# Reading substitutions in a nanobody against an Acinetobacter DUF4424 protein

The target is a DUF4424 domain-containing protein from an unclassified Acinetobacter.

Target sequence: MKILNTLLFASLSVMSSFAAAQNFADGAKMVRYESLQDGSKSHVEYSYFYDDMEGEALQIKLLGPNRPNQLTGKVFGAVPHSPMAEDDAAEFRKMLKKLGISKASLDSGCHFKGRAQLEIIELEEWANHYDTDGNTAKIALDNIAIEKAPIYKCDGQGGLNR

Starting nanobody, numbered sequentially along the chain: QVQLQESGGGLVQAGGSLRLSCAASGSSVSNYLVGWYRQAPGKQRELVAVIKGDSTLYADSVKGRFTISRDNAKNTVYLQMDSLRPEDTAVYYCNARRSPSSPIQYWGQGTQVTVSS

The two are predicted to dock like this:
């Protein structure tokens, strides 16, 4: 009888929700989901693009089935999780490199799009229209696995469908 | 590309006031969404107030007591804190980013605010 655990390990990703909410005076609400940091990964589609108004952006779309169900299909801005207080461009460039993105600049209307498994340390989800603009995911840089190498496309569609 | 330095923290009695400053250099503060965050011992960092252009956002816990403002000529963002309470005790951090979900963020080193009863 042979071992079957290898297949199960590759296909499962669970983010345990410990959620805390913060309310804001204009009626906005932010919910923070924190990982148990057990090394579990989420399947994501990702897009790296340049927005003329907002600058560089890296978005991830959460894919099933091992995510909290209400987050399936939602889009977050991905940021590096840097517990050593390195919240600068160097940590972001390291994240892009680990996602297979080495091109130094982007043309307007162009993007890199790919698929990966990411360990998500923390999610912040906003409720109302600027809540979705502020949606962020902190990504562990030491636990990235590429599923589909990024493809560079210039089709005018930089963001992921929400 | 922007550097941030906080100042104005200190010890104050409950009911008192402090004004925090976030002085920016290397780029104009008007190009950024600028926020004040705070972190009390043993707690995660929380968002207190944000300013972008003419728009502001406040946490419920500080609305009516705290005011965020920007002086472009001095390249500085302020947090005026009135009617201070012991639960406002924390290290206060200034943060700058191009957009709410920008992957590149700039942080100051923080300034301590201690509110005694």

All structures and effects on binding here are a prediction model's presumably sensible guesses, not measurements.

## S99R and I104V

What happens when the nanobody's CDR3 loop takes both S99R and I104V?

Prediction: The pair is strongly damaging. Binder S99 originally lies against target E54, and binder I104 against target A89 and F92. The variant cannot be placed reliably on the target, and neither substitution can be blamed alone.

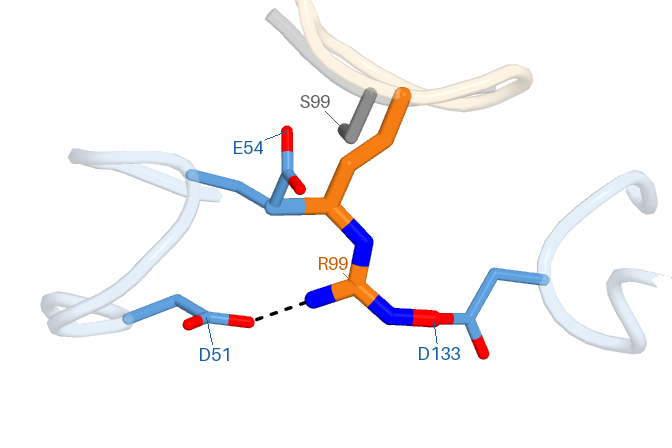
S99R, with the old side chain in gray, the new one in orange, and target D51, E54 and D133 in blue. Throughout, dashed lines are the polar contacts of just the one model drawn; the description keeps to bonds found in a majority of the models.

## A59V

How does the larger valine of A59V fare in CDR2?

Prediction: It is severely damaging. Binder A59 rests against target F24, whereas valine leaves no dependable binding arrangement. There may be room beside this ring for only a small side chain.

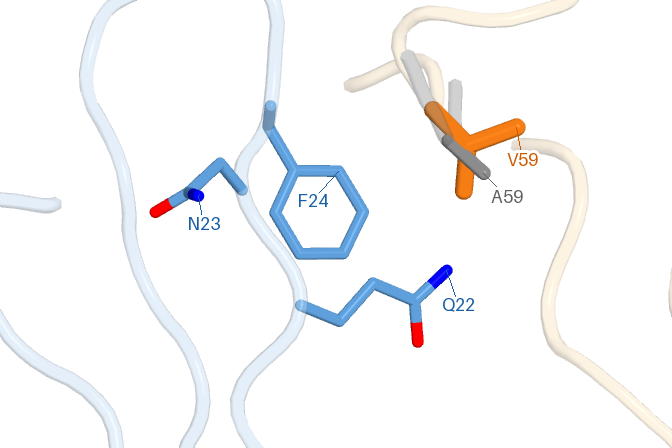
A59V beside target Q22, N23 and F24.

## Y58N and P103R

What follows from combining Y58N in CDR2 with P103R in CDR3?

Prediction: Together they are highly damaging. In the parent sequence, Y58 forms a backbone hydrogen bond with target A25, while P103 nestles against target E56, A57 and F92. The variant's placement is uncertain, and the two effects cannot be separated.

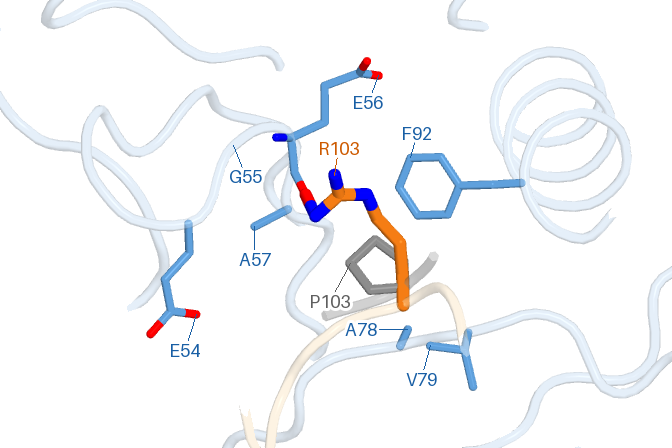
P103R among target E56, A57, V79 and F92.

## P103L

Can leucine stand in for proline through P103L alone?

Prediction: This substitution is strongly damaging. Proline's fit against target E56, A57 and F92 gives way to an uncertain complex. Leucine is also nonpolar, so proline's compact shape or backbone constraint probably matters.

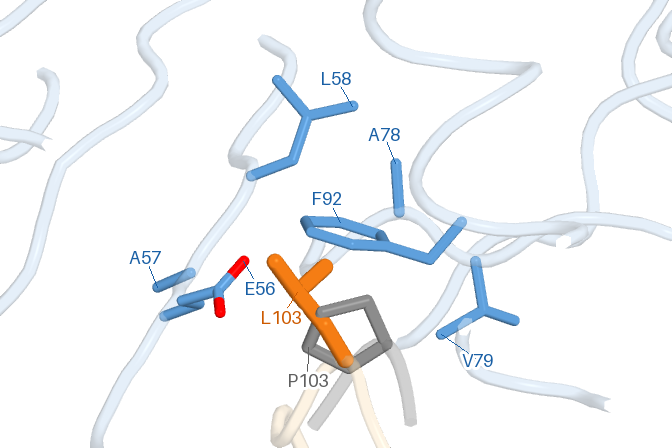
P103L near target E56, A57, L58 and F92.

## V50W

What does a bulky aromatic ring do in CDR2, with V50W?

Prediction: V50W is advantageous. Binder V50 has no consistent target contact, but tryptophan reaches W126 on a target strand, plausibly burying nonpolar surface that valine cannot reach. This variant becomes the parent sequence.

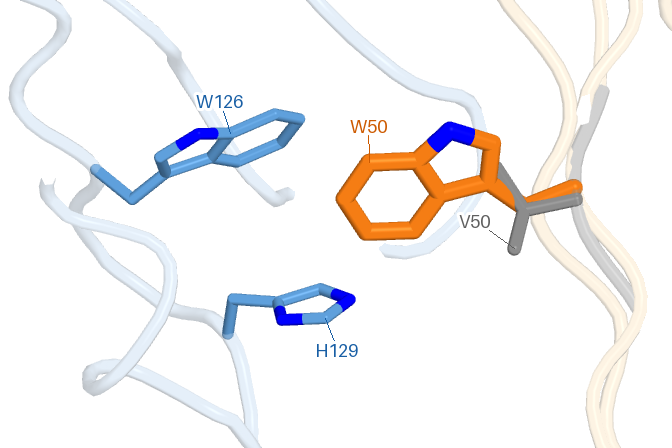
V50W with target W126 and H129.

## N31T and S99Y

How does the nanobody respond to N31T in CDR1 plus S99Y in CDR3?

Prediction: The combination is advantageous, and both substitutions are carried forward. Binder position 31 makes no lasting target contact with either side chain. Binder Y99 keeps serine's contact with target E54 and adds a hydrogen bond to the backbone of target E56. That suggests an explanation, although this variant isolates neither change.

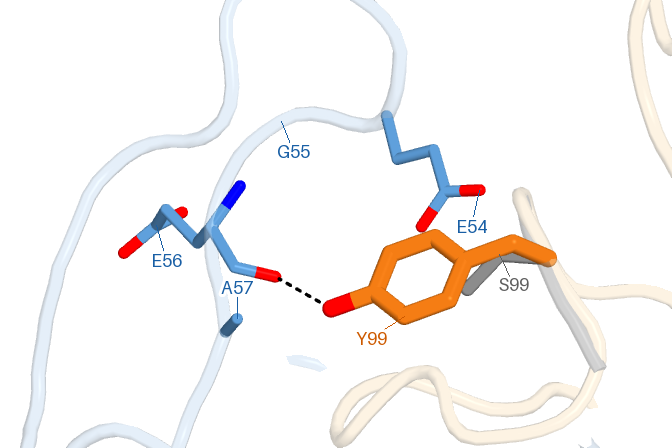
S99Y alongside target E54, G55, E56 and A57.

## V29I

Does adding a carbon in CDR1, through V29I, make a difference?

Prediction: It is tolerated, with essentially no change. Neither side chain engages the target consistently, which may explain the indifference. The parent sequence keeps V29.

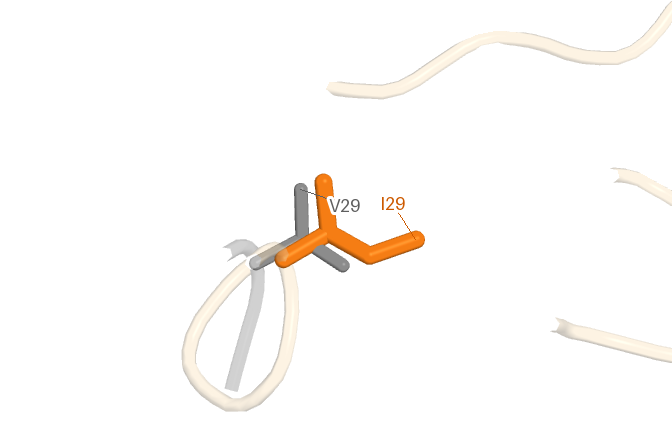
V29I, with no target residue near enough to draw.

## I104T

What if CDR3 becomes more polar through I104T?

Prediction: The change is severely damaging. Binder I104 covers A89 and F92 on a target helix, and with threonine no convincing complex emerges. A shorter, hydroxyl-bearing side chain probably suits this hydrophobic patch poorly.

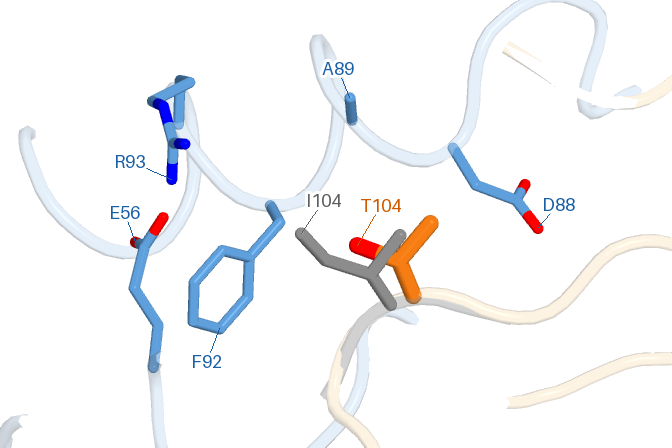
I104T near target D88, A89, F92 and R93.

## S102I and I104V

How do two nonpolar replacements in CDR3, S102I and I104V, fare together?

Prediction: They are strongly damaging. Beforehand, binder S102 grazes target V79 and binder I104 meets target A89 and F92; afterwards, the nanobody's position is unresolved. Both variants containing I104V fare badly, which casts suspicion on it, but it is never tested alone.

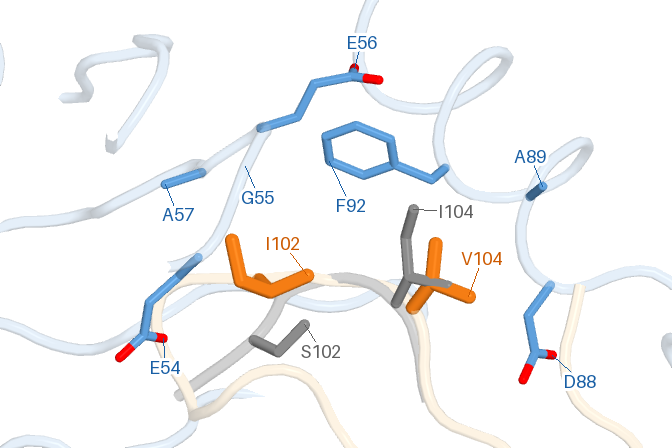
S102I and I104V with target E56, A57, A89 and F92.

## R98K

What comes of exchanging one positive residue for another in CDR3, with R98K?

Prediction: The exchange is advantageous and joins the parent sequence. Arginine and lysine both only brush target E54, so the contacts do not explain the gain.

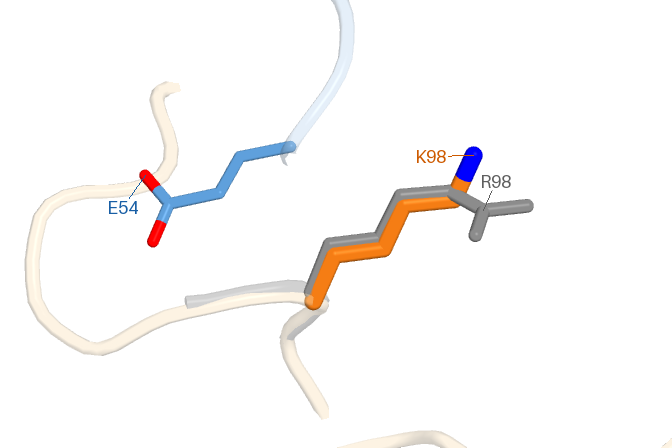
R98K beside target E54.

## W50V

What happens if W50V now restores the original valine in CDR2?

Prediction: Reverting is highly damaging. Binder W50 by now touches both W126 and Y130 of the target, and valine holds neither. Binder S101 also loses its hydrogen bonding to target D133 and contact with target G134, although binder P100 picks up target T132. The tryptophan may therefore help seat CDR3 too.

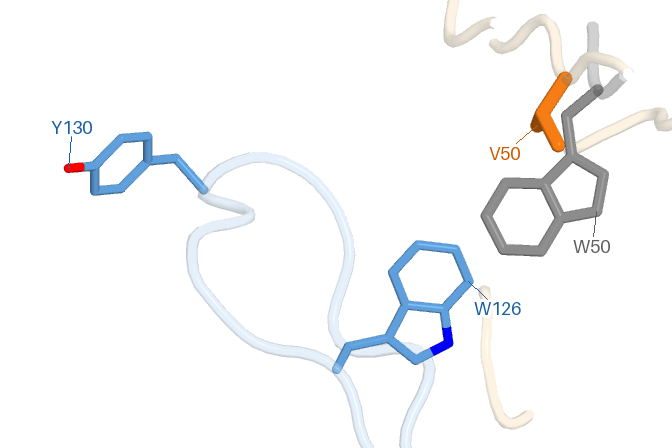
W50V with target W126 and Y130.

## Q105G

How does removing a CDR3 side chain through Q105G affect the design?

Prediction: The effect is strongly damaging. Binder Q105 leans on target V79, whereas glycine merely skims target D88. In the binder framework, Q44 loses target F18 and E34, and R45 loses its salt bridge to target E122, while binder P100 gains target G134. Lost packing and added flexibility may shift the wider interface.

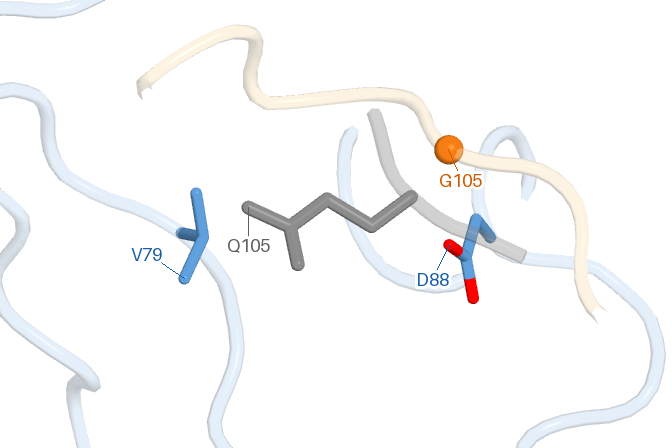
Q105G near target V79 and D88.

## Y99S

What does Y99S do when binder T31 and K98 stay in place?

Prediction: It is damaging. Serine still contacts target E54 and hydrogen bonds to it, but the bond to the target E56 backbone disappears, and binder L57 loses target Y130. This single reversal supports a contribution from tyrosine itself.

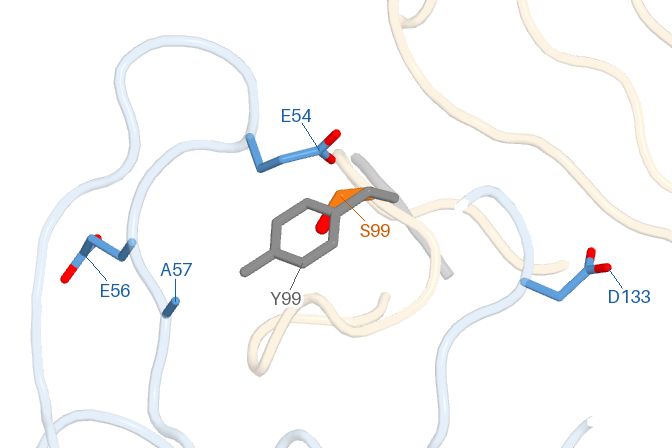
Y99S among target E54, E56, A57 and D133.

## Y99T

How does threonine, in Y99T, compare with the parent sequence's tyrosine?

Prediction: Threonine is severely damaging. It keeps contact with target E54, but its hydroxyl, presumably lacking the reach, makes no bond to the target E56 backbone. Binder W50 and L57 both lose target Y130.

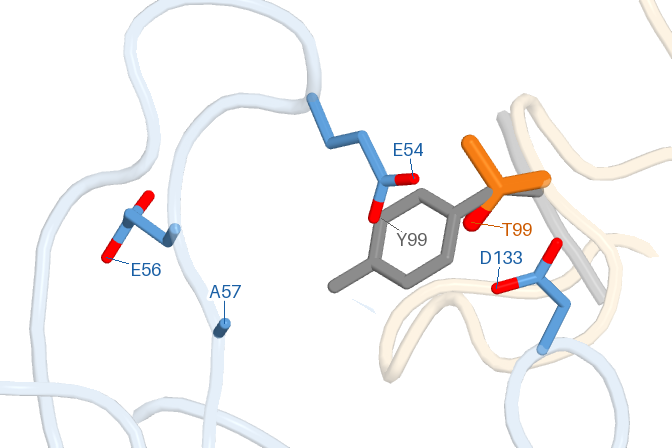
Y99T beside target E54, E56, A57 and D133.

## Y99V

What about a nonpolar side chain there, with Y99V?

Prediction: This variant is strongly damaging. Valine touches target E54 without bonding to target E56. Binder E46, W50 and Q105 lose target Q22, Y130 and V79 respectively, though binder Q44 gains a hydrogen bond to target E34. Since valine and threonine both cost more than serine, branching near the backbone may fit poorly here.

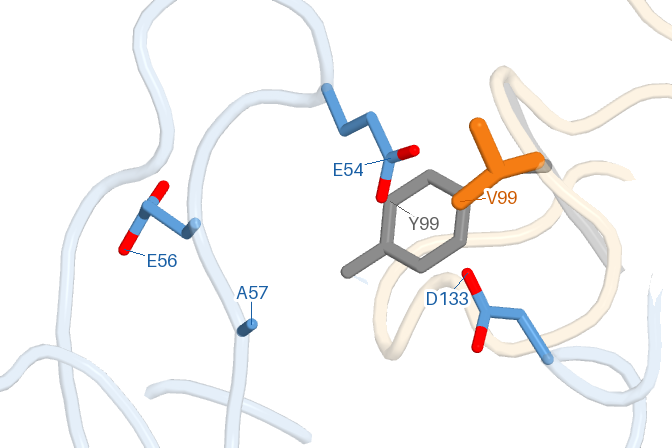
Y99V with target E54, E56, A57 and D133.

## L57D

What results from placing a negative charge in CDR2 with L57D?

Prediction: L57D is highly damaging. Leucine lies against target F24, D26, W126 and Y130, while aspartate yields no trustworthy placement. Burying a charge among aromatic rings, near an acidic residue, is probably costly.

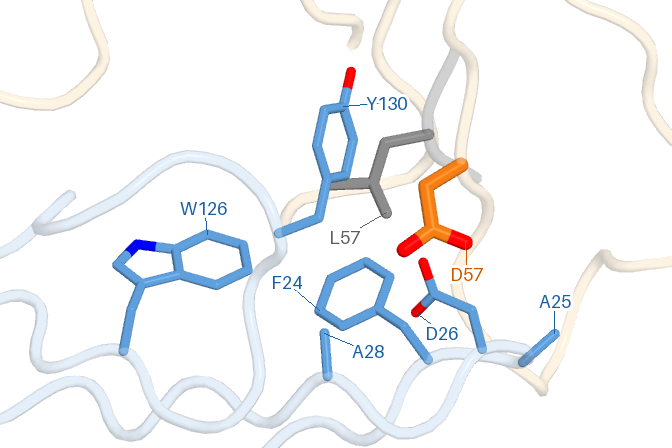
L57D among target F24, D26, W126 and Y130.

## The design with N31T, V50W, R98K and S99Y

The best design carries these four substitutions, which together are predicted to be strongly advantageous over the start.

Final sequence: QVQLQESGGGLVQAGGSLRLSCAASGSSVSTYLVGWYRQAPGKQRELVAWIKGDSTLYADSVKGRFTISRDNAKNTVYLQMDSLRPEDTAVYYCNARKYPSSPIQYWGQGTQVTVSS

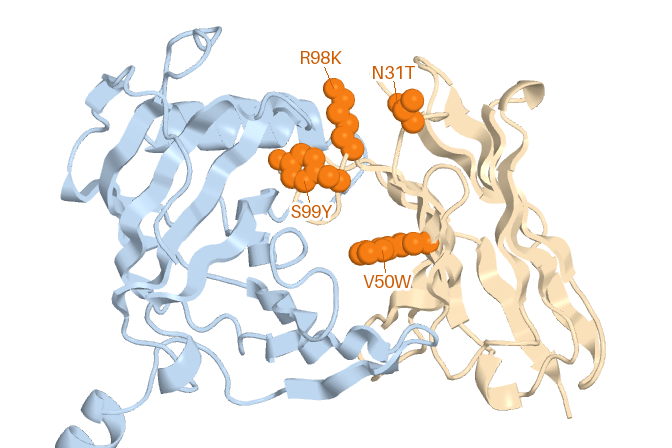
The final complex, with the target in pale blue, the binder in pale orange, and the side chains from N31T, V50W, R98K and S99Y as orange spheres.

## What this target wants from a binder

The predictions favor nonpolar cover for target F24, W126 and Y130, supplied by a large aromatic at binder position 50, leucine at 57 and a small alanine at 59. Binder L47, Y58 and D60 add hydrogen bonds to target Q22, N23 and A25, and binder R45 pairs with target E122 and E124, though none of these binder residues is tested alone.

In CDR3, they favor tyrosine at 99 to reach the target E56 backbone, proline at 103 and isoleucine at 104 against target F92, and glutamine at 105 against target V79. Lysine is preferred to arginine at binder position 98, for unclear reasons.

The binder changes they disfavor are shrinking W50, enlarging A59, making L57 acidic, putting short branched residues at 99, replacing P103, making I104 polar and stripping Q105 of its side chain.